A tyrosine sits among the hydrophobic side chains of this target's β-strands, offering a binder both a ring to lean on and a hydroxyl to hydrogen-bond with. The target is an ATP synthase F1 complex delta/epsilon subunit N-terminal domain-containing protein from Candidatus Gottesmanbacteria.

Target sequence: MAPLTLHVRINSPEKVIWEGEAEWVSSENTAVKFDILPMHSNFISVIEKKPIRVKSGGKEESYSFDRSVIYAHKNSVLIYTHI

The binder is a 126-residue nanobody, which starts as: QVQLQESGGGLVQPGSSLRLSCAASGFTFSKYSMHWVRQAPGKGPEWVSIIFWIMDITNYATSVKGRFSISRDNPSKTLYLQMNSLRPEDSAVYYCARAKNPKYTYWGTTDGLDYRGQGTQVTVSS

Predicted starting complex, target first:
């Protein structure tokens, strides 16, 4: 059975802003809106000012940064902020 | 016009090193992720490596991880692939490829890449 969650970590240069298990991560860049689900493809995107939404434990949180990178590999999503 | 020109291939013995170069022009090199892809005779293309333009995030195919190193020099608009501990199964034509979009790329796949060059032949044999 495939896992139903992603491990997500949102890093700033000074600290981990959030880390946990999520059902999905959603955002958009200037070319495409996207959802990252468990068992997803390898994907990397620059995000500029658009919300990064994280659904975890049935609750949705939203984070916005001037520029960040979302790096999805396997069941992990790393988000590097303030870049 | 996007142009990519690969060089640095050759005929070498197993265990040797080679460094491939890819000269880029016709686009803002520093704003695009770049990939290496290779194709052996009678086989489909195989994705080798990525370098993402921001933070220089890199990744490699499992068959080359630990032996190959991707790098770039933005002022000279040049992408590199350092290939160490070469094996006969590394023999192929090597191509550099640009991500089609500057804001995102899939990686670990040859789909959705811009190929513009003729490639450079690497042959590893005793």
């Amino acid at each position: 059975m495939a896992p139903l969650t992603l491990h997500v970590r949102i890093n700033s240069p000074e600290k981990v802003i959030w880390e946990g298990e999520a059902e999905w991560v959603s955002s958009e860049n200037t070319a495409v809106k996207f959802d990252i689900l468990p068992m997803h493809s390898n994907f990397i995107s620059v995000i500029e000012k658009k919300p990064i939404r994280v659904k975890s434990g049935g609750k949705e949180e939203s984070y916005s940064f001037d520029r960040s990178v979302i790096y999805a590999h396997k069941n992990s999503v790393l988000i590097y902020t303030h870049i | 016009q996007v142009q990519l020109q690969e060089s640095g291939g050759g005929l070498v013995q197993p265990g040797s090193s080679l460094r491939l170069s890819c000269a880029a022009s016709g686009f803002t090199f520093s704003k695009y992720s770049m990939h290496w892809v290779r194709q052996a005779p009678g086989k489909g293309p195989e994705w080798v490596s990525i370098i993402f333009w921001i933070m220089d995030i890199t990744n490699y195919a499992t068959s080359v991880k630990g032996r190959f190193s991707i790098s770039r020099d933005n002022p000279s608009k040049t992408l590199y692939l350092q290939m160490n501990s070469l094996r006969p199964e590394d023999s192929a034509v090597y191509y550099c490829a640009r991500a089609k979009n500057p804001k995102y790329t899939y990686w670990g796949t040859t789909d959705g890449l811009d190929y513009r060059g003729q490639g450079t032949q690497v042959t590893v044999s005793s």

That tyrosine is target Y71, and the binder's CDR2 and CDR3 loops both reach it. Numbering runs sequentially along each chain and follows no antibody scheme. Each mutant is built on the baseline, the best design so far, and compared with it. All structures and outcomes here are computed, not measured.

## I57D, Y104D and W107I

In CDR2, binder I57 rests on target I44, Y71 and Y80. In CDR3, Y104 touches target A31, V32, F43 and S45, and W107 covers target N42, F43, I44, Y71 and H73. The I57D, Y104D, W107I mutant is predicted to bind far less tightly than the baseline and is dropped.

No reliable pose emerges. Placing charges against a largely nonpolar surface is probably costly, but the edits cannot be judged separately.

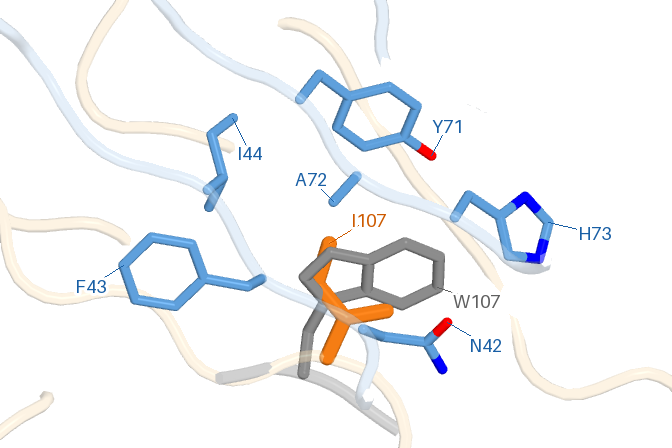
W107I laid onto the baseline pose, with the old side chain in gray, the new in orange, and target residues including F43, I44 and Y71 in blue. The close-ups each come from a single predicted structure, whose polar contacts are dashed; a bond that most other predictions lack is treated as absent in the text.

## F52R, I57V and W107F

Binder F52, in CDR2, lies against target I44, V46 and V69, while binder I57 and W107 share target I44 and Y71. Owing to F52R, I57V and W107F together, the modelled complex weakens greatly, so the baseline stays.

The mutant has no trustworthy placement. Arginine among aliphatic side chains is a plausible cause, though the other edits may contribute.

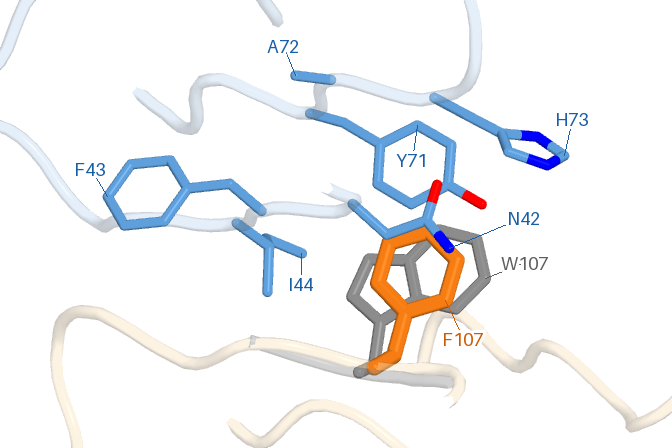
W107F laid onto the baseline pose beside target F43, Y71 and H73.

## W53L

Binder W53, in CDR2, touches only target V46. Adding W53L should make binding tighter, and this mutant becomes the baseline.

Leucine keeps that contact. Binder M55 gains target V69, while binder K103 loses a backbone hydrogen bond to target S45. The smaller side chain may let CDR2 settle more comfortably.

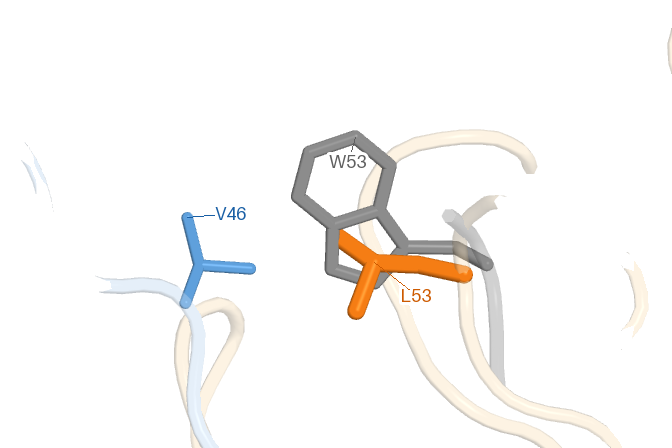
W53L beside target V46.

## M55F, Y104F and W107N

Binder M55 meets target V69, Y80 and I83, and binder Y104 meets target N29, A31, F43 and S45. Binder W107 hydrogen-bonds through its backbone to target N42 and lies against N42, F43, Y71 and H73. Judged against the baseline, the predicted hold of the M55F, Y104F, W107N mutant is far looser, and it is discarded.

Its pose is too uncertain to read. Trading a large ring for a small polar amide is a likely, but unisolated, cause.

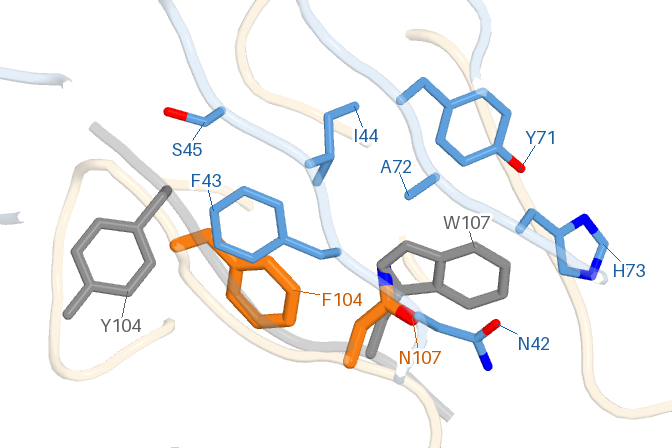
W107N and Y104F laid onto the baseline pose near target F43, S45 and Y71.

## K103L, Y106M and W107F

In CDR3, K103 pairs its backbone with target V46 and forms a salt bridge with target E48. Binder Y106 touches target S41 and F43, and binder W107 sits against target N42, F43, Y71 and H73. With K103L, Y106M and W107F in place, predicted binding rises, and all three are carried forward.

Binder L103 keeps the backbone bond and trades the salt bridge for packing on target V46. Binder M106 only grazes target N42 and F43. Binder F107 keeps tryptophan's neighbors and adds target I44. Better nonpolar fit may explain the gain, though no single edit can claim it.

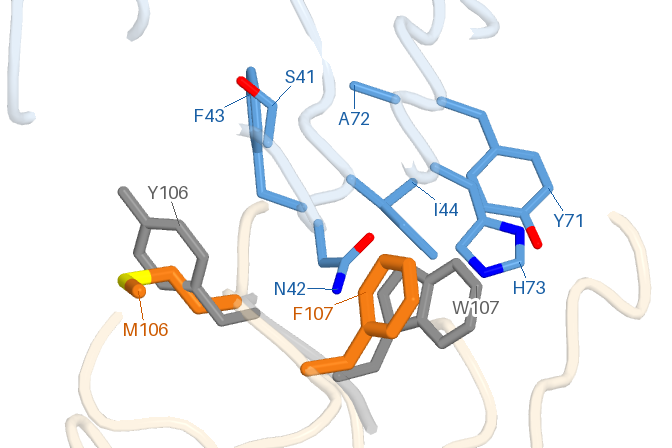
W107F and Y106M near target S41, N42, F43 and Y71.

## F107Y

Binder F107 pairs its backbone with target N42 and nestles among N42, F43, I44, Y71 and H73. The F107Y mutant is predicted to bind less tightly than the baseline, so phenylalanine stays.

Tyrosine adds hydrogen bonds to target H73 and the backbone of target A72, but no longer packs against H73. A hydroxyl must shed water to enter an interface, and the new bonds may not repay that cost.

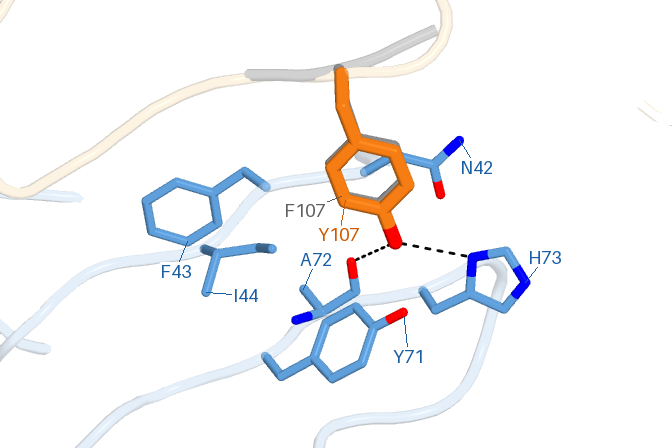
F107Y beside target Y71, A72 and H73.

## Y104N

Binder Y104 now rests on target N29, A31 and S45. After Y104N, the modelled complex stays about as strong as before, and the baseline is unchanged.

Asparagine touches target V32, F43 and S45, while binder L103 stops packing against target V46. The large ring appears dispensable here.

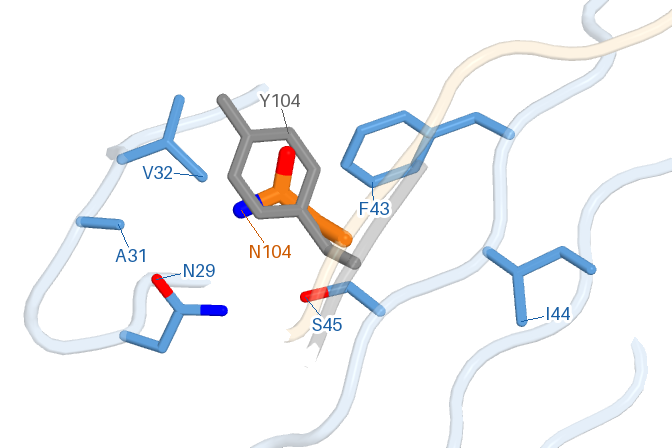
Y104N among target N29, A31, V32, F43 and S45.

## F107L

The ring of binder F107 lies between the target's N42 to I44 stretch and its Y71 and H73. Adding F107L should make binding much weaker, and the edit is rejected.

Leucine reaches the same residues and keeps the backbone bond. Elsewhere, binder F52 loses target S45, and binder Y104 loses target N29 and A31. A flat ring may fill this space better and help position the surrounding loops.

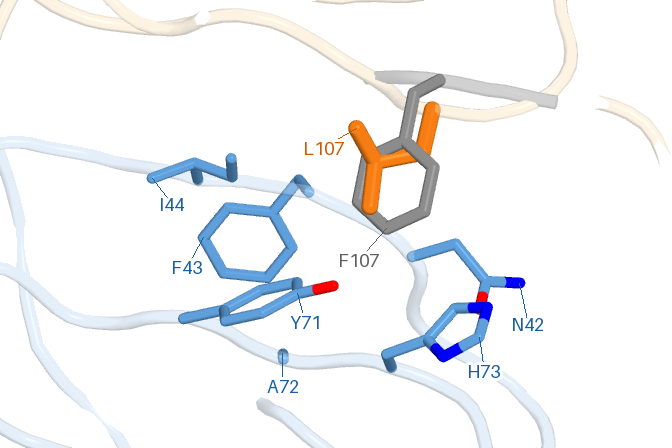
F107L among target F43, I44, Y71 and H73.

## M55I

Binder M55, in CDR2, lies across target V69, Y80 and I83. Judged against the baseline, the M55I mutant's computed hold is neither firmer nor looser, so methionine remains.

Isoleucine keeps target V69 and Y80 but misses I83, suggesting that this last contact adds little.

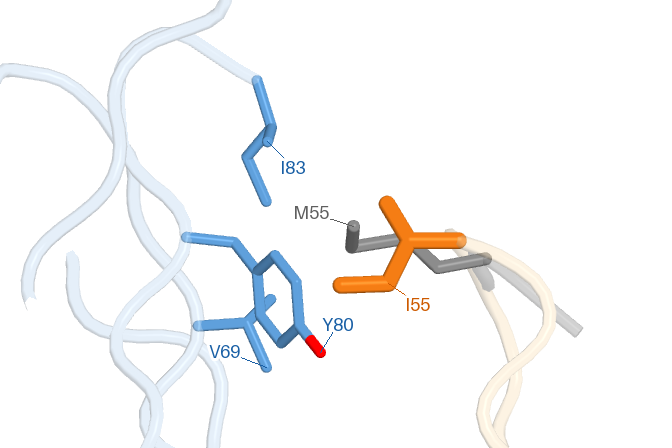
M55I beside target V69, Y80 and I83.

## I54D, L103F and F107L

Binder I54 touches target V69, binder L103 touches target V46, and binder F107 spans target F43, Y71, H73 and their neighbors. With I54D, L103F and F107L in place, predicted binding falls sharply, and none is kept.

Aspartate finds no stable contact, binder F103 behaves like the leucine it replaces, and binder L107 misses target H73. Binder M55 also loses target Y80, and binder Y104 loses target N29 and A31. F107L alone causes a large predicted loss, so the other edits' effects are unclear.

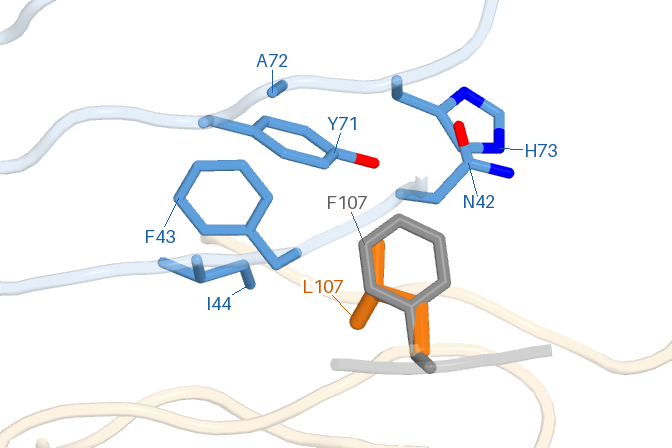
F107L near target N42, F43, I44 and Y71.

## T105F

Binder T105, in CDR3, makes a backbone-to-backbone hydrogen bond with target I44. The T105F mutant is expected to bind far less tightly than the baseline and is set aside.

The bond survives and the ring leans on target I44, but binder F52 loses target S45 and binder Y104 loses target N29 and A31. The added bulk may push its neighbors out of place.

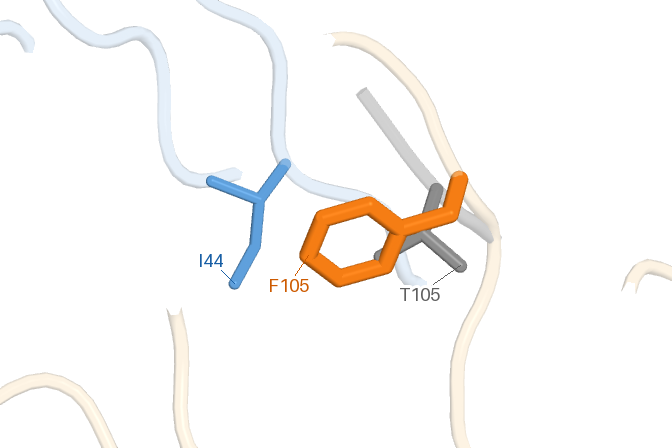
T105F beside target I44.

## F52Y

Binder F52 presses against target I44, S45, V46 and V69. Owing to F52Y, the modelled complex weakens greatly, and phenylalanine is retained.

No dependable pose shows why. Since only a hydroxyl is added, this mostly nonpolar patch probably lacks either room or a partner for it.

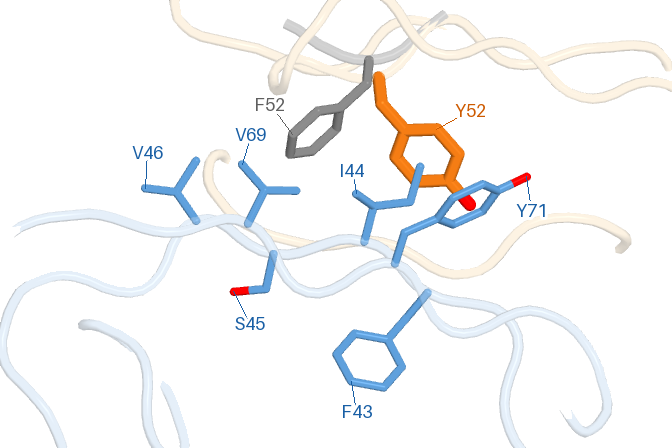
F52Y laid onto the baseline pose near target I44, V46, V69 and Y71.

## N59F, T105L and F107S

Binder N59, in CDR2, hydrogen-bonds to target Y71, which the ring of binder F107 also touches. Binder T105 pairs with the backbone of target I44. Adding N59F, T105L and F107S should make binding much weaker, leaving the baseline as it is.

The mutant cannot be placed with confidence. A lost hydrogen bond, extra bulk and a missing ring could each contribute.

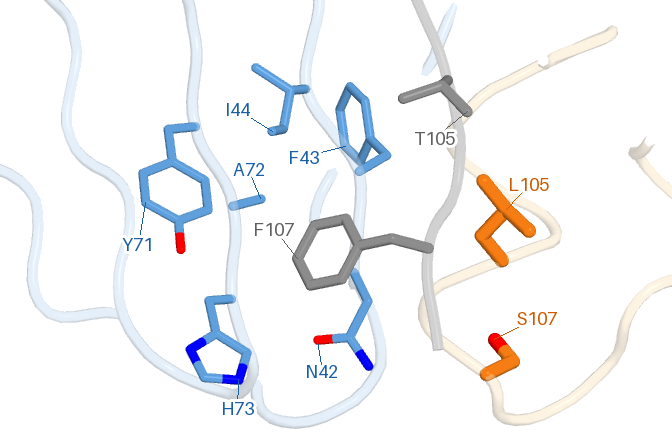
F107S and T105L laid onto the baseline pose near target F43, I44 and Y71.

## F52E, N59L and F107K

Binder F52 and F107 both contact target I44 and its surroundings, while binder N59 bonds to target Y71. Judged against the baseline, the predicted hold of the F52E, N59L, F107K mutant is far looser, and it goes no further.

There is no credible pose to inspect. Replacing both rings with charges probably undermines the hydrophobic packing, although N59L may matter too.

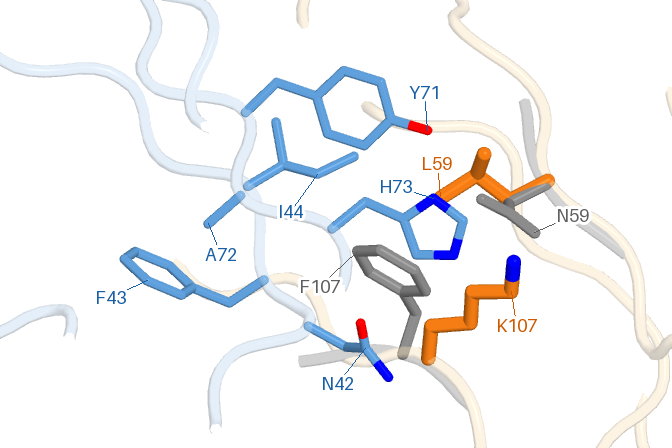
F107K and N59L laid onto the baseline pose near target I44, Y71 and H73.

## F52L

The ring of binder F52 spans target I44, S45, V46 and V69. With F52L in place, computed binding falls steeply, and the edit is dropped.

Leucine touches only target I44 and Y71. Binder L103 gains a backbone hydrogen bond to target S45 and binder T105 now packs against target I44, but binder M55 loses target V69 and I83, and binder Y104 loses target N29. The interface seems to shift around a side chain too small to cover the patch.

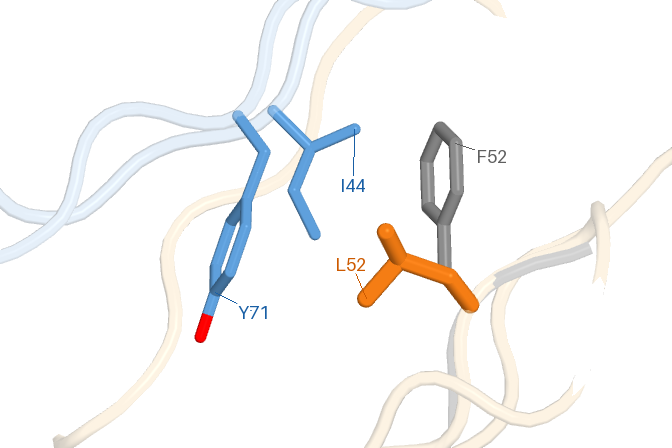
F52L beside target I44 and Y71, with the old binder laid onto the new pose.

## L103Y

Binder L103 rests on target V46 and pairs with its backbone. The L103Y mutant is predicted to bind more tightly than the baseline and replaces it.

Tyrosine keeps the backbone bond but gives up the packing. These contacts do not explain the improvement.

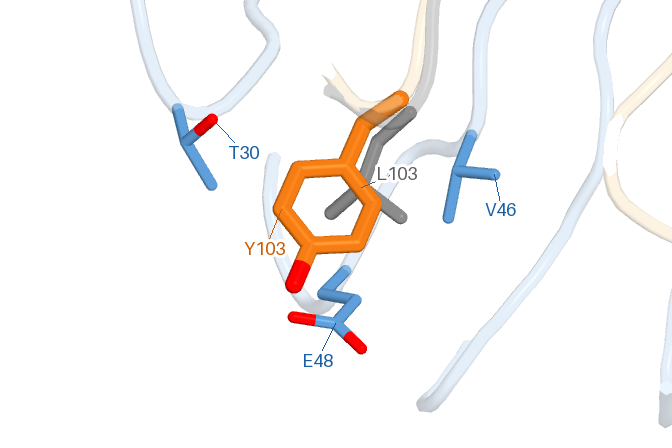
L103Y near target T30, V46 and E48.

## M55L

Binder M55 still touches target V69, Y80 and I83. After M55L, the modelled complex holds about as well as before, and the baseline stands.

Leucine reaches the same residues. Together with M55I, this suggests that several medium-sized hydrophobic side chains suit the position.

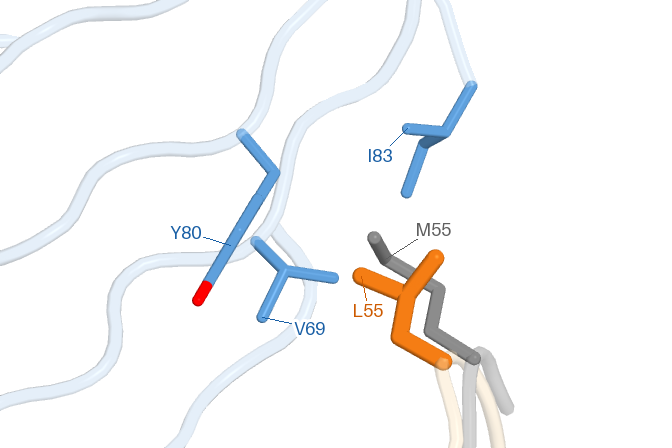
M55L beside target V69, Y80 and I83.

## What the predictions favor

The best design carries W53L, K103Y (by way of leucine), Y106M and W107F. It is predicted to bind far better than the start, with a confidently modelled interface.

Final sequence: QVQLQESGGGLVQPGSSLRLSCAASGFTFSKYSMHWVRQAPGKGPEWVSIIFLIMDITNYATSVKGRFSISRDNPSKTLYLQMNSLRPEDSAVYYCARAKNPYYTMFGTTDGLDYRGQGTQVTVSS

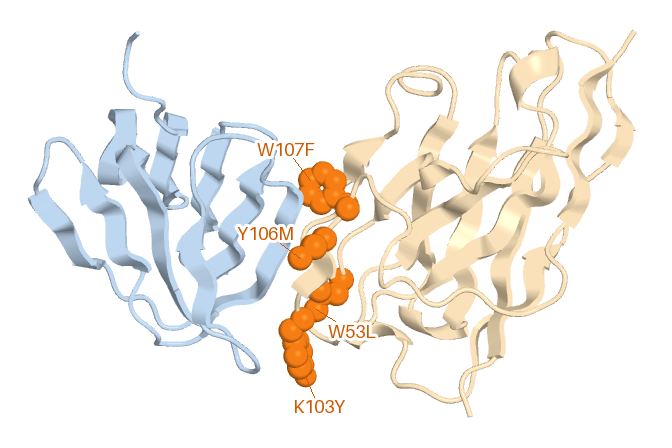
The whole final complex, with the target in pale blue, the binder in pale orange and side chains that differ from the start as orange spheres.

The predictions favor a binder whose CDR3 runs along a target strand, pairing the backbones of binder positions 103, 105 and 107 with target V46, I44 and N42. Two phenylalanines appear to carry the packing: binder F52 against target I44, S45, V46 and V69, and binder F107 against target N42, F43, I44, Y71 and H73. At both, tyrosine and leucine lower predicted binding, which points to a need for a flat ring without a hydroxyl.

Around these anchors, the predictions favor leucine over tryptophan at binder position 53, tyrosine over leucine at 103, and threonine over phenylalanine at 105. Binder position 55 accepts methionine, isoleucine or leucine, and 104 accepts tyrosine or asparagine. Binder I54 and I57 add nonpolar contact and N59 bonds to target Y71, though none is tested alone.

The changes to avoid are bulk at binder position 105, loss of either anchoring ring, and probably charges facing the hydrophobic surface, which appear only in combined mutants. An extra contact or hydrogen bond does not by itself improve predicted binding.